The target is a 4'-phosphopantetheinyl transferase domain-containing protein from Enterococcus.

Target sequence: MLHQVINILKEQTGIETTEKDWGFESVTAEREELDPAIIQISKTELPSLVMTHLFVYVDQELGKDYVVYFLTDINSEHEFTRGLLIEGKLQWDLNGGSHD

Starting minibinder: MPEELYEEFKELLKEALGGGGYTSKEIRDEVVDIYEKLQEVASDEEIEEVLDRMEEIIEEEAKKLPGADNIWKKARIVAIFKNLIKGLKSALSN

Backbone model:
């Protein structure tokens, strides 16, 4: 999973990172708590509870934070979507594509 | 002196968790300012103890705000603070 995180950031921004650069948080969320401006998958395609995985990198030179997220089932390894936030704004999502 | 710094840190953390719209740079600058104040009055051993306590404060305050307006924002803020404290601890341990 961490290799995928490093690759996503590199592919979307060109920034290279290592494992030591990333912090990790997981939070169970109700689907109604998900921000529709960020989560591009329809809520009707989600169970009532989902697991959110956030990998955070803070670029000291630019003073920006980058979040790679994975939205998964709580009871299995099934992944609903993944994406990238820059400073809290959606940059790319697997289901929604790039926001150019 | 450290007690006042804990309260200053806790207030910064509460504002950020409460949707204050902080950038990671703004959080970094404030945390570094608190750290520099601490360096003026404390030994390296005392500083390490303060940083350990700050990590505990992050966990404590995060638990108080279940169901924040944006759960992603809460998790992002927690991760930013933890990353900064981790970096300061690393800098202290040459």
């Amino acid at each position: 999973m961490l290799h995928q995180v490093i690759n996503i950031l590199k592919e979307q921004t060109g920034i290279e990172t290592t494992e030591k650069d990333w912090g990790f948080e997981s939070v169970t969320a109700e689907r109604e708590e998900l921000d529709p401006a960020i989560i591009q998958i329809s809520k009707t395609e989600l169970p009532s509870l989902v697991m959110t995985h956030l990998f955070v990198y803070v670029d000291q030179e630019l003073g920006k934070d980058y979040v790679v997220y994975f939205l998964t089932d709580i009871n299995s390894e099934h992944e609903f979507t993944r994406g990238l936030l820059i400073e809290g704004k959606l940059q790319w999502d697997l289901n929604g594509g790039s926001h150019d | 002196m450290p007690e006042e710094l804990y309260e200053e840190f806790k207030e910064l953390l509460k504002e950020a968790l409460g949707g204050g719209g902080y950038t990671s740079k703004e959080i970094r600058d404030e945390v570094v300012d608190i750290y520099e104040k601490l360096q003026e009055v404390a030994s390296d051993e005392e500083i390490e103890e303060v940083l350990d306590r700050m990590e505990e404060i992050i966990e404590e305050e995060a638990k108080k705000l279940p169901g924040a307006d944006n759960i992603w924002k809460k998790a992002r803020i927690v991760a930013i603070f933890k990353n900064l404290i981790k970096g300061l601890k690393s800098a202290l341990s040459n």

All structures and effects on binding described here are computed predictions, not measurements.

## Mutant 1: A75G

Ala75, in the binder's fourth helix, rests against target Leu54. With glycine there, the mutant is expected to be a weaker binder than the starting design, and it cannot be placed reliably on the target. Glycine removes the methyl group and tends to loosen helices, and either effect could be responsible.

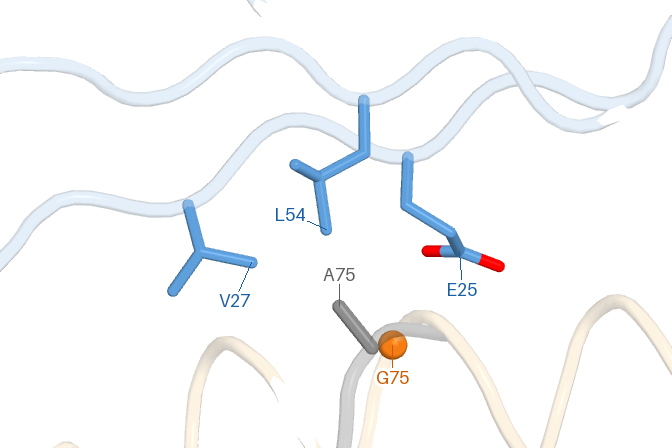
A75G beside target Glu25, Val27 and Leu54, with the old side chain in gray, the new in orange and target residues in blue. These views use one predicted model apiece and draw its polar contacts as dashes; the text follows the consensus of the predictions, so the two can differ.

## Mutant 2: W72Y

On the same helix, Trp72 covers a largely hydrophobic target patch of Leu34, Ile39, Thr52, Leu54 and Tyr69. Tyrosine leaves predicted binding about unchanged, so the starting design stays. The mutant's pose is uncertain, and we cannot say what the smaller ring touches.

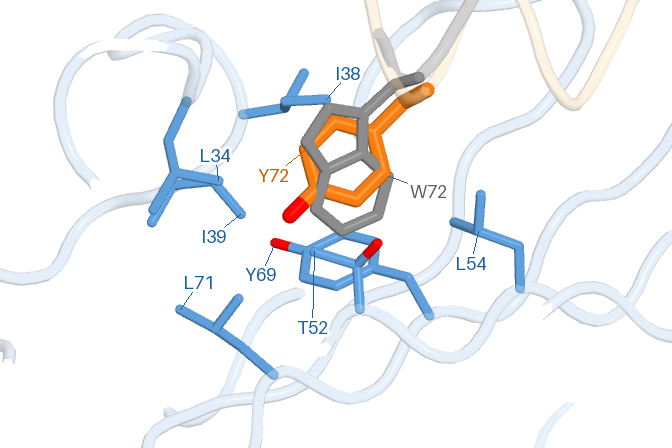
W72Y with target residues including Leu34, Ile39, Leu54 and Tyr69.

## Mutant 3: S24R

Ser24, in the binder's second helix, hydrogen-bonds to target Glu87 and to the backbone of Gly63 and Asp65. The arginine mutant is expected to be a weaker binder. No trustworthy pose emerges, but a long side chain may not fit so near the target backbone, even with acidic neighbors.

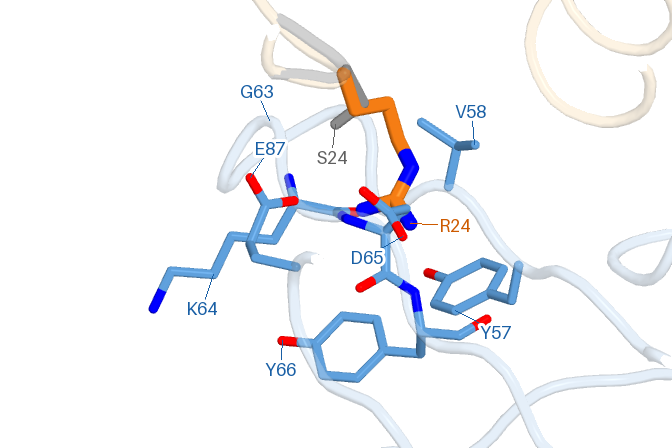
S24R laid onto the earlier design's pose, near target Gly63, Asp65 and Glu87.

## Mutant 4: N70D+R76N+K82R

Binder loop residue Asn70 hydrogen-bonds to target Asp35, while Arg76 and Lys82 in the fourth helix form salt bridges with target Asp65 and Glu25, respectively. The prediction is a weaker binder, with no dependable pose. Making the binder more negative may suit this acidic surface poorly, though no single swap can be blamed.

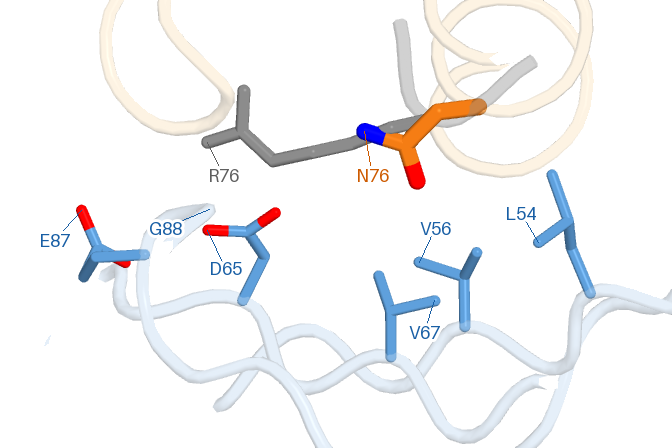
R76N with target residues including Asp65, Val67 and Glu87.

## Mutant 5: N83S

Asn83, farther along the fourth helix, only grazes target Asp21, Val58 and Gln60. With serine, the design is expected to be a much stronger binder. Ser83 hydrogen-bonds to the backbone of target Asp21 and Val58, and binder Ala75 gains packing against target Glu25 and Val27. The short hydroxyl side chain probably fits backbone groups that the larger amide could not engage. This becomes the best design so far.

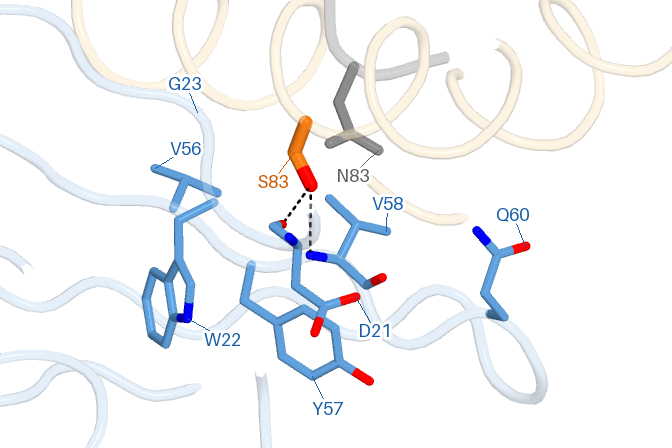
N83S near target Asp21, Val58 and Gln60.

## Mutant 6: A68V

Ala68 lies in a binder loop, just brushing target Glu33. The valine mutant is expected to bind about as well as the best design so far, and is not kept. Val68 makes no lasting target contact, which suggests that the added hydrophobic surface has nothing to cover.

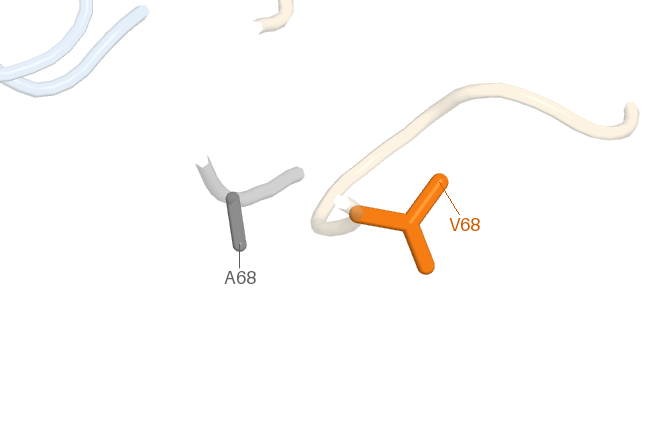
A68V with the old binder laid onto the new pose and no target residue close enough to draw.

## Mutant 7: R28E+A75S+G87R

Arg28, in the second helix, hydrogen-bonds to the backbone of target Gln60. In the fourth, Ala75 lies against target Glu25, Val27 and Leu54, and Gly87 scarcely reaches target Lys20. A much weaker binder is expected from these swaps.

Binder Glu28 and Arg87 both contact target Gln60, but Ser75 retains only Leu54, and binder Ser24 and Lys25 lose their hydrogen bonds to target Gly63. Either loss could matter, and the swaps cannot be separated.

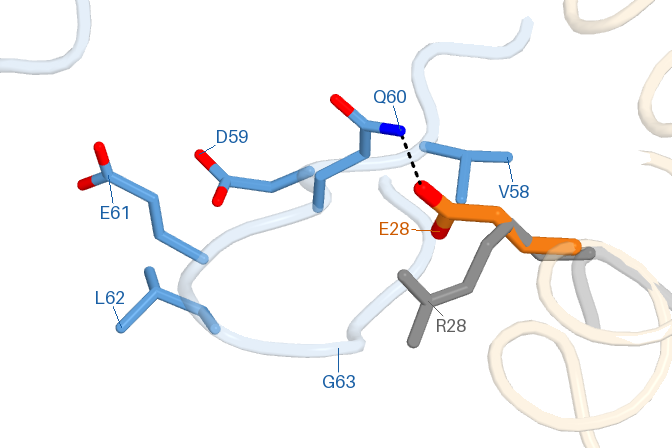
R28E beside the target stretch from Val58 to Gly63.

## Mutant 8: S24A+A75D+S83G

Binder Ser24 and Ser83 both hydrogen-bond to target backbone, while Ala75 sits against target Glu25, Val27 and Leu54. This mutant is expected to be a much weaker binder. Neither Ala24 nor Gly83 keeps those hydrogen bonds, and Asp75 brings a negative charge close to target Glu25. Lost hydroxyls and charge repulsion are both plausible causes.

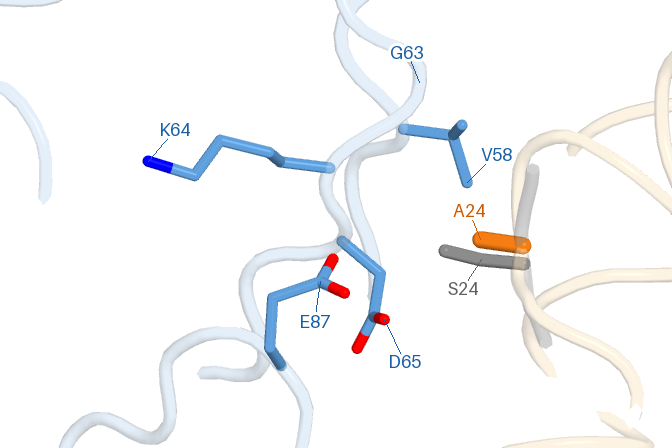
S24A near target Val58, Gly63 and Asp65.

## Mutant 9: A79L

Ala79, in the fourth helix, touches target Val56. Leucine is expected to make the design a weaker binder. It reaches more of the target, adding Gly23, Phe24, Glu25 and Leu54, but binder Ala75 loses target Glu25 and binder Trp72 loses target Asp35. The extra bulk may shift how the helix sits, so a wider reach need not mean a better fit.

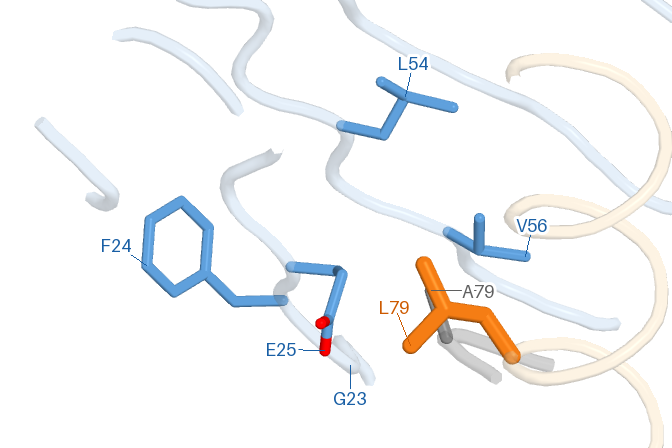
A79L with target Gly23, Phe24, Glu25, Leu54 and Val56.

## Mutant 10: A75M+R76A+G87S

Binder Ala75 contacts target Glu25, Val27 and Leu54; Arg76 pairs with target Asp65 and leans on Val67; Gly87 skims target Lys20. Together, the swaps give a weaker predicted binder. Met75 extends to target Ser26 and Thr52, but Ala76 and Ser87 make little contact. The missing salt bridge, crowding at position 75, or both may outweigh the added packing.

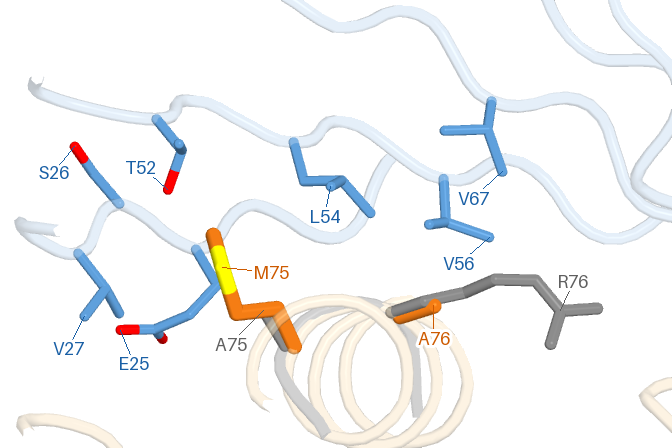
A75M+R76A with target residues including Glu25, Val27, Leu54 and Val67.

## Mutant 11: W72Y

In the best design so far, which carries Ser83, Trp72 contacts target Asp35, Ile38, Thr52, Leu54, Tyr69 and Leu85. Here the tyrosine mutant is expected to be a much stronger binder, and the swap is carried forward.

Tyr72 lies against target Glu33, Leu34, Asp35, Thr52 and Leu54. Binder Arg76 gains a salt bridge to target Asp35, and binder Leu65 meets target Val27. A smaller ring with a polar tip may suit this border between hydrophobic and acidic residues. The same swap was neutral in mutant 2, which differs only in lacking N83S, so Ser83 may seat the helix in a way that lets tyrosine help.

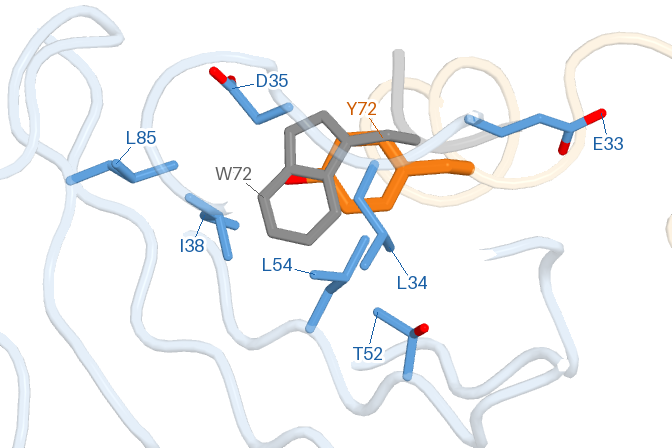
W72Y near target Glu33, Leu34, Asp35, Thr52 and Leu54.

## Mutant 12: A75I

Binder Ala75 now rests on target Glu25 and Val27. With isoleucine, we expect a much weaker binder. Ile75 adds target Leu54, but binder Tyr72 and Arg76 lose their packing and salt bridge with target Asp35, and binder Leu65 leaves target Val27. The branched side chain probably wedges the surfaces apart. Since glycine also fared poorly, alanine seems about the size this spot accepts.

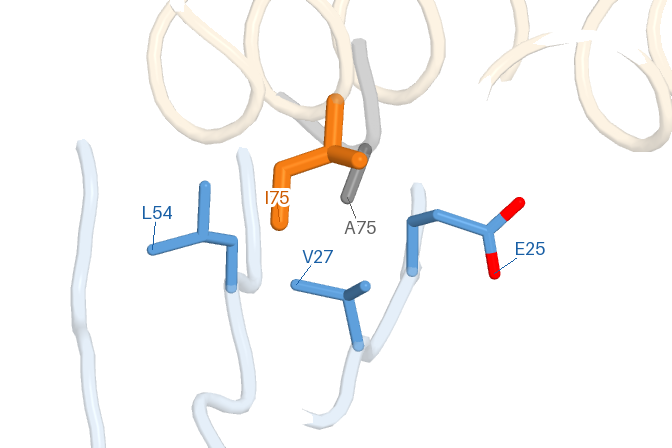
A75I with target Glu25, Val27 and Leu54.

## Mutant 13: K82L

Binder Lys82 forms a salt bridge with target Glu25 and a hydrogen bond to the backbone of Phe24. The leucine mutant is expected to be neither stronger nor weaker, and lysine stays. Leu82 loses both interactions and hardly meets the target. Perhaps they are worth little in competition with water, or new packing by binder Arg28 and Ala79 compensates.

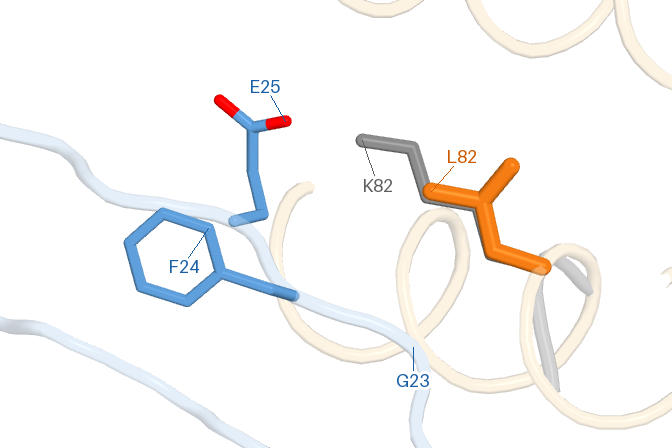
K82L beside target Gly23, Phe24 and Glu25.

## Mutant 14: K14E+I80K+G87Q

Lys14, in the first helix, has no stable target contact. In the fourth, Ile80 touches target Val58, and Gly87 only skirts target Lys20 and Gln60. The mutant is expected to be a stronger binder and becomes the best design so far.

Lys80 lays its hydrocarbon stem against target Val56 and Val58 and pairs with Asp65, which loses its salt bridge to binder Arg76. Gln87 contacts target Asp21, Tyr57 and Gln60 and hydrogen-bonds to the Val58 backbone. Binder Glu14 stays unengaged, so the other swaps are likelier contributors, though neither is tested alone.

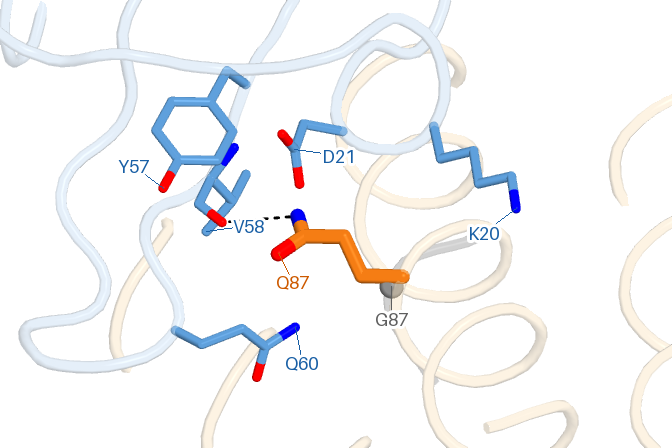
G87Q with target Lys20, Asp21, Tyr57, Val58 and Gln60.

## Mutant 15: K80R

Binder Lys80 spans target Val56, Val58 and Asp65. Arginine is expected to give a comparable binder and is not adopted. Arg80 loses Val56 but preserves the Val58 packing and the Asp65 salt bridge, suggesting that either long, positive side chain can serve.

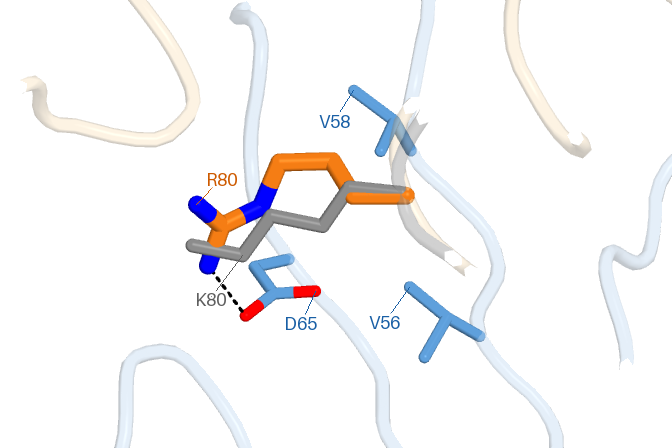
K80R with target Val56, Val58 and Asp65.

## Mutant 16: R28L+A79V+K80D

Binder Arg28 contacts target Val58, Gly63 and the Gln60 backbone, Ala79 touches target Val56, and Lys80 pairs with target Asp65. The result is expected to be a much weaker binder, and its pose is too uncertain to read contacts from. Asp80 might repel target Asp65, Val79 might crowd the interface, and the Leu28 side chain cannot hydrogen-bond, but the share of each is unknown.

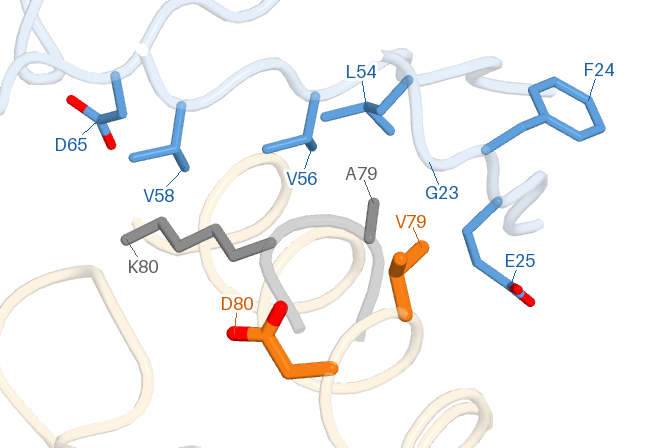
A79V+K80D with target residues including Val56, Val58 and Asp65.

## Mutant 17: S24T

Binder Ser24 now touches and hydrogen-bonds to target Asp65. Predicted binding is about the same with threonine, so serine remains. Thr24 keeps the hydrogen bond and adds packing against target Val58. A small hydroxyl side chain appears to be enough here.

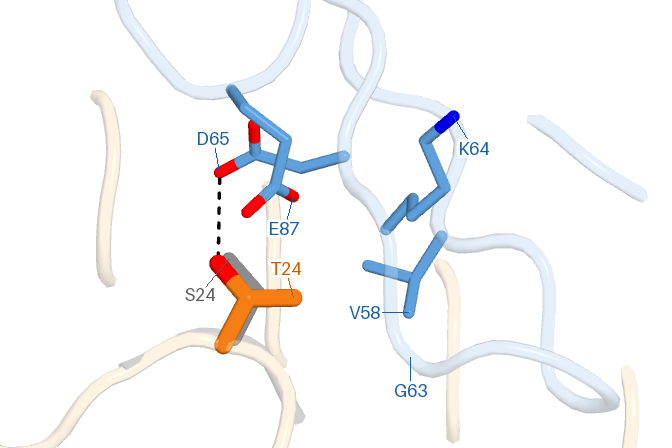
S24T near target Val58, Gly63 and Asp65.

## The resulting design

The best design overall is mutant 14, which carries K14E+W72Y+I80K+N83S+G87Q and is expected to be a much stronger binder than the start.

Final sequence: MPEELYEEFKELLEEALGGGGYTSKEIRDEVVDIYEKLQEVASDEEIEEVLDRMEEIIEEEAKKLPGADNIYKKARIVAKFKSLIKQLKSALSN

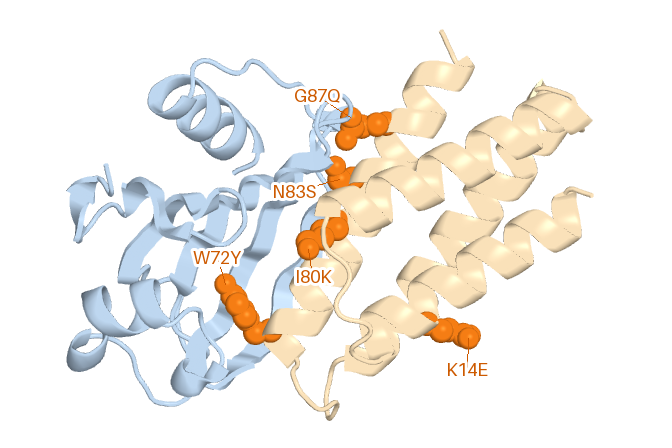
The final complex, with the target in pale blue, the binder in pale orange and side chains that differ from the start as orange spheres.

## What this target wants

The predictions favor a binder whose fourth helix lies close against the target's strands, with small side chains in the middle. Alanine suits binder positions 75 and 79, facing target Glu25, Val27 and Val56. The clearest gains come from serine at 83, which bonds to target backbone, and from tyrosine at 72 once that serine is present.

Around this core, the predictions favor lysine or arginine at binder position 80 to reach target Asp65, and glutamine at 87, although their benefit is seen only in combination. Serine or threonine serves at 24. Binder Arg28 and Arg76 look worth keeping, with the caveat that neither is swapped alone, while positions 68 and 82 tolerate the single swaps tried.

The predictions argue against glycine or bulk at binder position 75, bulk at 79 and arginine at 24. Less directly, the combined swaps warn against placing acidic side chains opposite target Glu25, Asp35 or Asp65.